Reading an antibody interface on a metal-dependent hydrolase

A tryptophan in a helix was the most distinctive residue of this site, a large aromatic side chain among aliphatic and polar neighbours. The target was a metal-dependent hydrolase from the Patescibacteria group, possibly a single domain of it, and the binder was an antibody Fv. All structures and binding effects here were inferred by computation, not observed.

Target sequence: MLAATHAVVGAMIAASVSRPELGYMAAVVSHPVLDFFPHWDLHTRYSQRTKMAILSTSLTDAAIGMGIGWWLFGSQVETTTLFITMFLAQIFDWFEAPFHLFDWHFAPFINIKRLQSWWHTKLGLPWGLVPQMAIFALAIYFAQVN

Starting antibody: VH: QVQLQESGPGLVKPSETLSLTCTVSGFSVGYGYLHWVRQAPGKGLEWLGVITKLGVAFYNTPFTSRLTISVDTSKNQFSLKLSSVTAADTAVYYCARTDYHALDHWGQGTLVTVSS VL: EIVLTQSPDFQSVTPKEKVTITCRASQSVRYRLHWYQQKPDQSPKLLIKHASTLLSGIPSRFSGSGSGTDFTLTINSLEAEDAATYYCQQSYNYPWTFGQGTKLEIK

Modelled complex:
Amino acid sequence: MLAATHAVVGAMIAASVSRPELGYMAAVVSHPVLDFFPHWDLHTRYSQRTKMAILSTSLTDAAIGMGIGWWLFGSQVETTTLFITMFLAQIFDWFEAPFHLFDWHFAPFINIKRLQSWWHTKLGLPWGLVPQMAIFALAIYFAQVN
Amino acid sequence: QVQLQESGPGLVKPSETLSLTCTVSGFSVGYGYLHWVRQAPGKGLEWLGVITKLGVAFYNTPFTSRLTISVDTSKNQFSLKLSSVTAADTAVYYCARTDYHALDHWGQGTLVTVSS
Amino acid sequence: EIVLTQSPDFQSVTPKEKVTITCRASQSVRYRLHWYQQKPDQSPKLLIKHASTLLSGIPSRFSGSGSGTDFTLTINSLEAEDAATYYCQQSYNYPWTFGQGTKLEIK
Repeated sequence: MLAATHAVVGAMIAASVSRPELGYMAAVVSHPVLDFFPHWDLHTRYSQRTKMAILSTSLTDAAIGMGIGWWLFGSQVETTTLFITMFLAQIFDWFEAPFHLFDWHFAPFINIKRLQSWWHTKLGLPWGLVPQMAIFALAIYFAQVN
Repeated sequence: QVQLQESGPGLVKPSETLSLTCTVSGFSVGYGYLHWVRQAPGKGLEWLGVITKLGVAFYNTPFTSRLTISVDTSKNQFSLKLSSVTAADTAVYYCARTDYHALDHWGQGTLVTVSS
Repeated sequence: EIVLTQSPDFQSVTPKEKVTITCRASQSVRYRLHWYQQKPDQSPKLLIKHASTLLSGIPSRFSGSGSGTDFTLTINSLEAEDAATYYCQQSYNYPWTFGQGTKLEIK
């Protein structure tokens, strides 16, 4: 899924737990779980885009997700805990980045890329956005009532 | 430094609308969860409602038909309107802010008396 | 609606004694239970958030414990300035609710 979606799920996890360390573990586990469901993300067509385009869109995606998570849950979760949890929800995307940007096709980066490719399920547009829109709608609802 | 201050008329006639304003400084009302709480003389605290960051209000059950909470971001204020008041609505009214699910900042409170 | 019942309603206590106030919720509120102190003619003051987290500036003689439905506020050595009314409050579900209050006086 988009890094933005992972960040928002991380923010919801941070807002749902009483102990930060449980949230950190759940956030890391949430990444492969969410990517198992059919979805569209910015990894689509990576081979057709320049490295500068990949970098700029990936950073924008990650930043937007963290911004939304902070807007929704910043007054419910201590700031440091919130950002750590959102980052950990994105952690496999960050570990995959050297593989695509610097052509680091050796261990551990190739292993992480292979692992993520194994659990990803992809859909084209527009149906590939439906699970992510549902997650954002849930996050908005949860922030209001939590 | 976060501060909240209630303002409005101290005397309201029965059947009229009680209207209070909370002026906030030290943070933007668009970034917080803002509450109204009241306390009848000699009685306990009663939660009235909250307005969320997205402008959605939740009200305590007895007040759902009479209470409106709204926000004015241009003035950094939020307000309470309680219609059809009676003597039972005589209380000290507090505005407060949630941080991490607890009411950590409170206004000084303003006494509103409902009397002919 | 979650009803919070405090015990006792009123207690007169000798200085330096230990005071225990309980709060029972009609259903689980997990850790979303907070304690407030209110002195006469003052706004409530948050003492303890999330059942047990003491706010900065609150004396260490105050402590809180519990989870789910049963919660306790403890003052280990009561001081004269602790004479006040104490409220528990849940933030688990709307509507948020307060306990009926416990008034502490000094003998």

Numbering ran sequentially along each chain, without an antibody scheme. The site comprised two largely helical stretches of the target, Trp71 to Thr79 and Ile140 to the last residue, Asn146. Each candidate was made from the best design so far, called the parent sequence, and compared with it.

1. Heavy-chain Y100P replaced a CDR-H3 tyrosine that lay along target Ser75, Gln76, Val77 and Glu78 and shared a backbone-to-backbone hydrogen bond with Ser75. The replacement was predicted to be highly unfavorable for binding, and no reliable pose emerged. Proline lacks both the broad ring and a backbone NH, and it restricts loop shape, so several losses may have coincided.

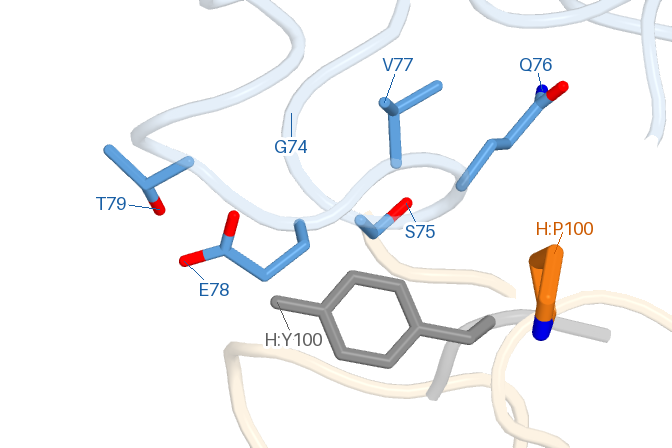
Heavy-chain Y100P beside target Ser75 to Glu78, with the old side chain gray, the new one orange and target residues blue. Here and below, any dashes link polar atoms that lie close in one sampled model; the text follows the consensus of the predictions, so the two can differ.

2. Heavy-chain F58Y added a hydroxyl to the CDR-H2 ring resting against target Gln144 and Val145. In the prediction, it seemed to hurt binding badly. The complex could not be modelled with confidence, so the cause was uncertain, but the hydroxyl may have lacked room or a polar partner.

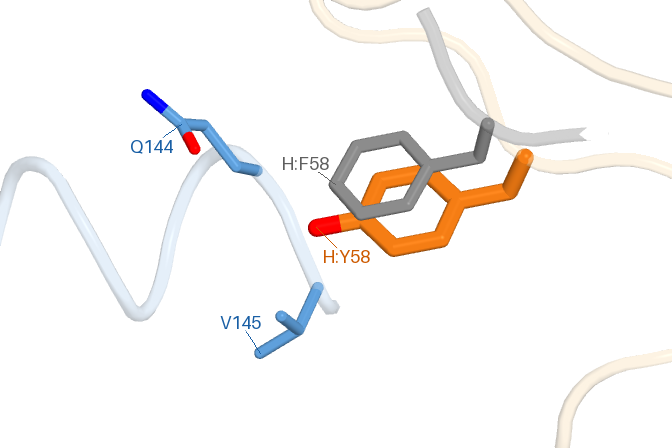
Heavy-chain F58Y beside target Gln144 and Val145.

3. Heavy-chain Y33F removed the hydroxyl from a CDR-H1 tyrosine that hydrogen-bonded to target Gln76 and the backbone of Ala143. As a result, predicted affinity decreased. No dependable pose was available, but a phenylalanine side chain cannot make those bonds, which suggested that the position needed a polar tip.

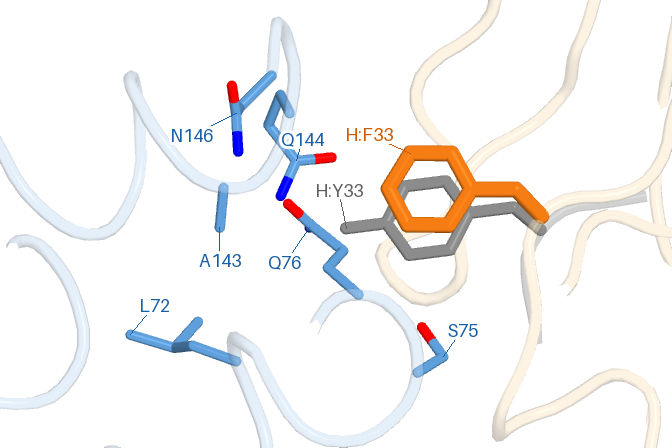
Heavy-chain Y33F near target Gln76, Ala143 and Gln144.

4. Heavy-chain T52V exchanged a hydroxyl for a methyl in CDR-H2, where threonine both touched and hydrogen-bonded to target Gln144. With T52V in place, modelled binding was much stronger than for the parent sequence, and the replacement was carried forward. Valine kept the packing without the bond. Heavy-chain Lys53 gained contact with target Leu72 and a backbone hydrogen bond to Gln144. Meanwhile, heavy-chain Leu54 and Phe58 lost their packing against target Gln144, as did light-chain Tyr94 against target Val145. A nonpolar residue of similar shape may have freed the glutamine to take a better bonding partner.

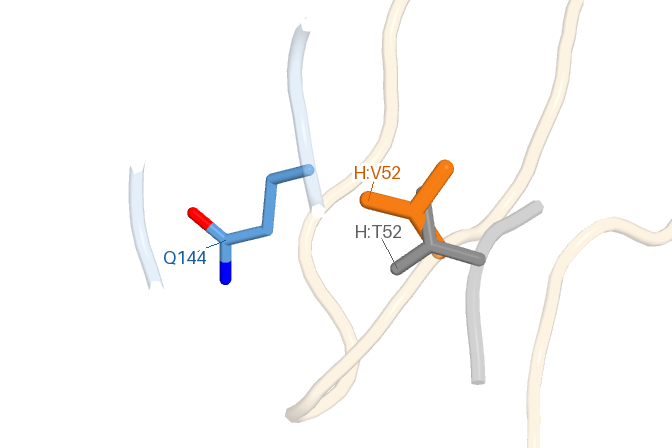
Heavy-chain T52V beside target Gln144.

5. Heavy-chain K53D reversed a charge in CDR-H2. The lysine lay against target Trp71 and Leu72, hydrogen-bonded to the Trp71 backbone and made the backbone bond to Gln144. The replacement was computed to be strongly unfavorable and gave no trustworthy pose. Aspartate was probably too short to cover the hydrophobic pair, and its carboxylate could not donate a bond to a backbone carbonyl.

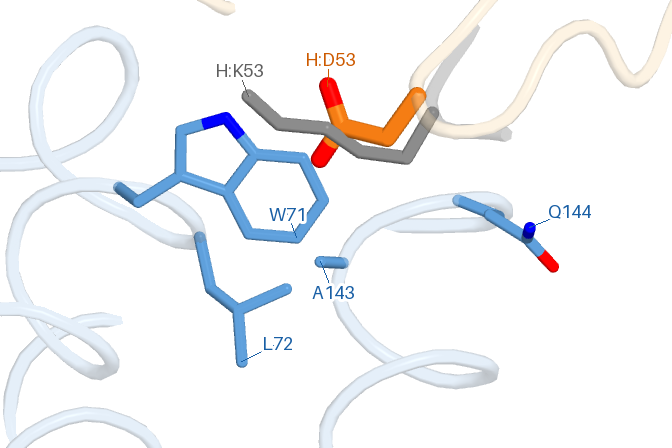
Heavy-chain K53D, laid onto the parent's pose, near target Trp71, Leu72 and Gln144.

6. Heavy-chain V56I added one carbon to a CDR-H2 valine in contact with target Gln144. This seemed to hurt predicted binding severely. No convincing complex remained to explain why, although a tight fit against the glutamine was one possibility.

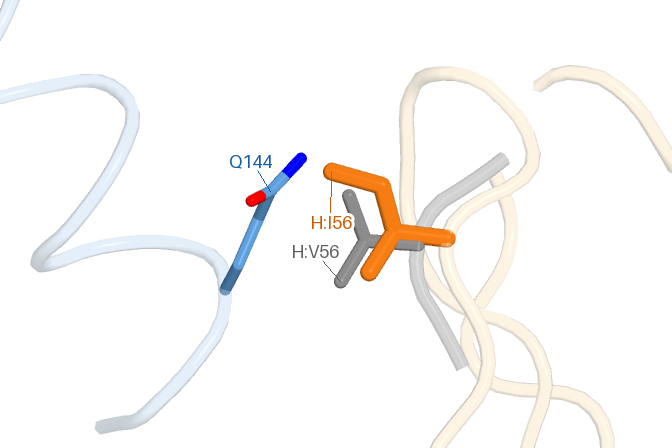
Heavy-chain V56I beside target Gln144.

7. Heavy-chain Y33K put a flexible amine in place of the tyrosine bonded to target Gln76 and the Ala143 backbone. Computed affinity increased, and Y33K joined T52V in the parent sequence. The lysine hydrogen-bonded to the backbones of target Ala143, Gln144 and Asn146. Light-chain Tyr94 regained target Val145, while heavy-chain Tyr31 lost its packing against target Trp71. Carbonyls at the end of a helix often lack partners, so a positively charged donor plausibly suited them. This reading also fitted Y33F, which offered no side-chain donor.

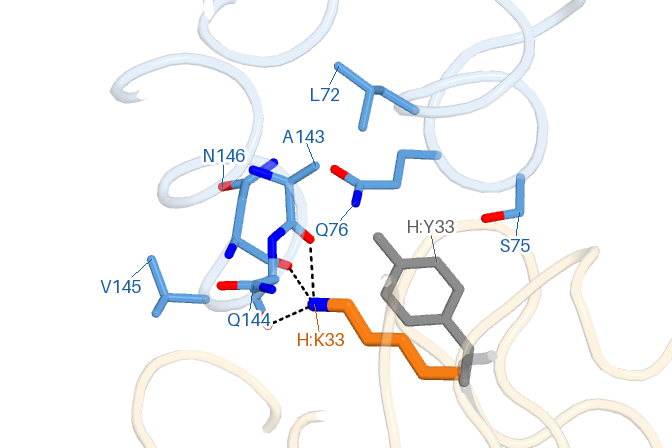
Heavy-chain Y33K near target Gln76 and Ala143 to Asn146.

8. Heavy-chain F58I substituted a branched aliphatic side chain for the ring, which by now rested on target Val145. The prediction was very unfavorable for binding, with the pose left unresolved. Together with F58Y, this suggested a need for a flat ring without a polar tip, since hydrophobicity alone did not suffice.

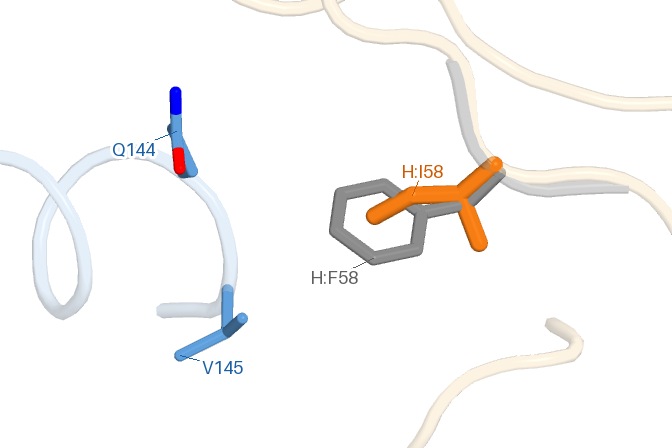
Heavy-chain F58I, laid onto the parent's pose, beside target Gln144 and Val145.

9. Heavy-chain G32T gave a side chain to a CDR-H1 glycine that only grazed target Ser75. In the model, it appeared to harm binding greatly. Threonine hydrogen-bonded to Ser75, but heavy-chain Lys53 lost its packing against target Trp71 and Leu72, and heavy-chain Leu54 traded target Ile140 for Gln144. The added bulk probably disturbed the neighbouring CDR-H2 loop, at a cost the new bond could not repay.

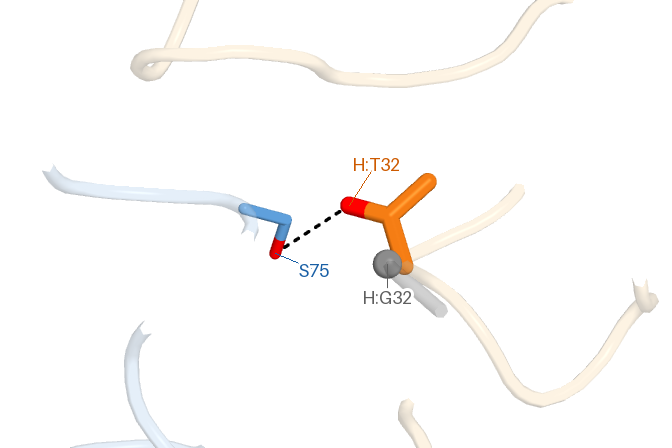
Heavy-chain G32T beside target Ser75.

10. Heavy-chain L54W enlarged the CDR-H2 leucine that sat against target Trp71 and Ile140. With L54W in place, predicted binding was much weaker than for the parent sequence. The tryptophan kept both contacts and also reached target Leu72, so the contacts did not explain the result. The rigid ring may have fitted only with strain.

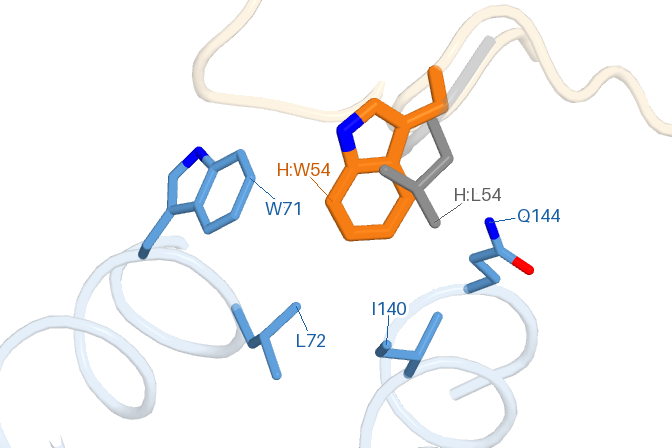
Heavy-chain L54W near target Trp71, Leu72 and Ile140.

11. Heavy-chain D99Q replaced a CDR-H3 aspartate, in marginal contact with target Ser75, with a longer, neutral amide. It was predicted to be favorable for binding and entered the parent sequence alongside T52V and Y33K. Glutamine likewise only brushed Ser75, while hydrogen bonds were lost from heavy-chain Lys33 to the target Ala143 backbone and from heavy-chain His101 to the target Asn146 backbone. These contacts did not account for the gain. Removing a charge that was costly to bury was one possible reason.

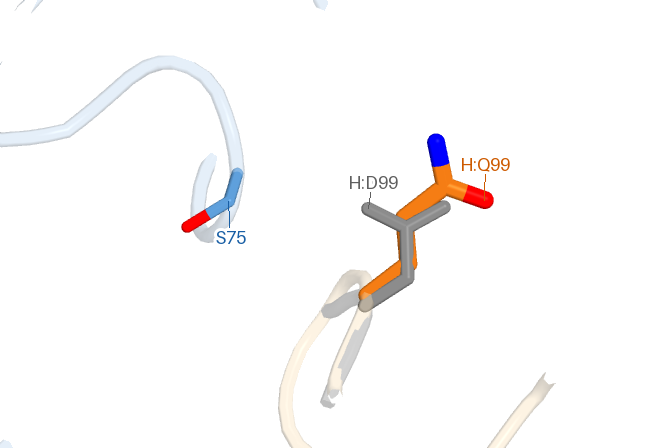
Heavy-chain D99Q beside target Ser75.

12. Heavy-chain H101N placed a small amide where a CDR-H3 histidine had pressed against target Gln76 and Asn146. It seemed to hurt computed binding sharply, and the antibody could not be placed reliably. Asparagine retained polarity but probably lacked the ring surface needed to bridge the two stretches of the site.

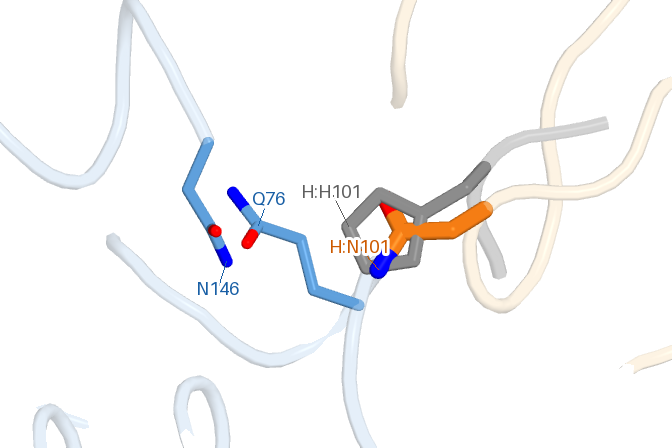
Heavy-chain H101N near target Gln76 and Asn146.

13. Heavy-chain K53S shortened the lysine that covered target Trp71 and Leu72 and made backbone bonds with Trp71 and Gln144. As a result, expected affinity fell steeply. Serine bonded to Gln144 but gave up Trp71 and Leu72, and heavy-chain Leu54 and Val56 lost target Ile140 and Gln144, respectively. Gains by heavy-chain Tyr31, with target Gly74 and the Ser75 backbone, and by heavy-chain Lys33, with the target Ala143 backbone, did not compensate. Because serine is neutral, the K53D result probably reflected the loss of lysine's reach and amine, beyond any effect of a negative charge.

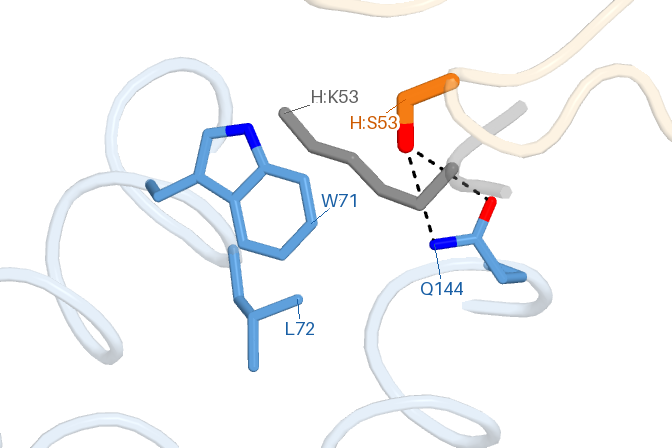
Heavy-chain K53S near target Trp71, Leu72 and Gln144.

14. Heavy-chain G32R introduced a long, charged side chain at the glycine that skimmed target Ser75. With G32R in place, modelled binding was far weaker than for the parent sequence. Arginine settled against Ser75, while heavy-chain Tyr31 lost that contact. Heavy-chain Lys33 gained packing with target Gln144 and a bond to the Ala143 backbone. Heavy-chain Lys53 bonded to the target Leu72 backbone but lost its packing against Trp71 and Leu72. G32T had cost the same packing, suggesting that glycine left the room this arrangement required.

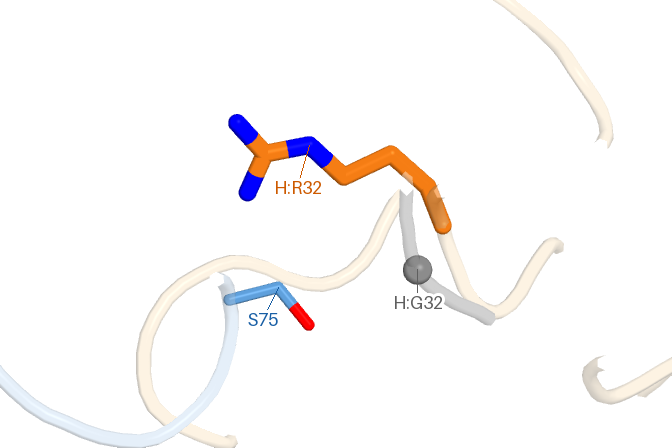
Heavy-chain G32R beside target Ser75.

The best design overall was candidate 11, carrying heavy-chain Y33K, T52V and D99Q. It was predicted to bind far better than the starting antibody, and its interface was modelled with confidence.

Final antibody: VH: QVQLQESGPGLVKPSETLSLTCTVSGFSVGYGKLHWVRQAPGKGLEWLGVIVKLGVAFYNTPFTSRLTISVDTSKNQFSLKLSSVTAADTAVYYCARTQYHALDHWGQGTLVTVSS VL: EIVLTQSPDFQSVTPKEKVTITCRASQSVRYRLHWYQQKPDQSPKLLIKHASTLLSGIPSRFSGSGSGTDFTLTINSLEAEDAATYYCQQSYNYPWTFGQGTKLEIK

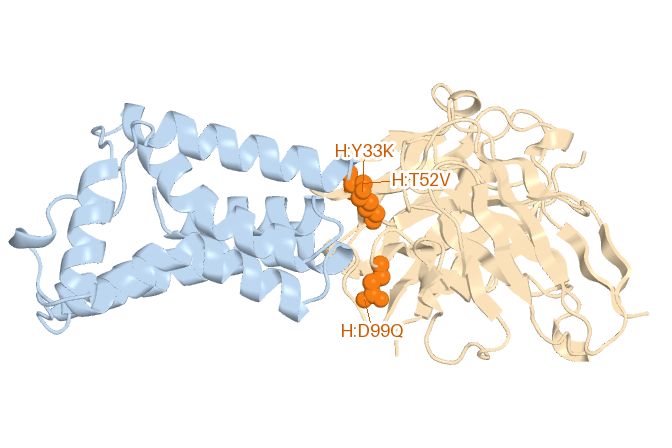
The whole final complex, with the target pale blue, the antibody pale orange and the side chains that differ from the start as orange spheres.

For this target, the predictions favored a closely fitted heavy-chain CDR-H2. It needed a long side chain with a donor tip, Lys53, across target Trp71 and Leu72, and a medium hydrophobic one, Leu54, against target Trp71 and Ile140. Compact, nonpolar heavy-chain Val52 and Val56 suited target Gln144, and heavy-chain position 58 did best with a plain phenyl ring.

Elsewhere on the heavy chain, they favored the positive donor Lys33 facing the target's terminal backbone, neutral Gln99 over aspartate, the ring of Tyr100 along target Ser75 to Glu78, and that of His101 against target Gln76 and Asn146. Light-chain Arg32 and Tyr94 also met the target's last residues but were never varied. The predictions argued against bulk at heavy-chain position 32, enlarging positions 54 or 56, shortening Lys53, and giving up the CDR-H3 rings. New hydrogen bonds did not pay when they came with lost packing against target Trp71 and Leu72.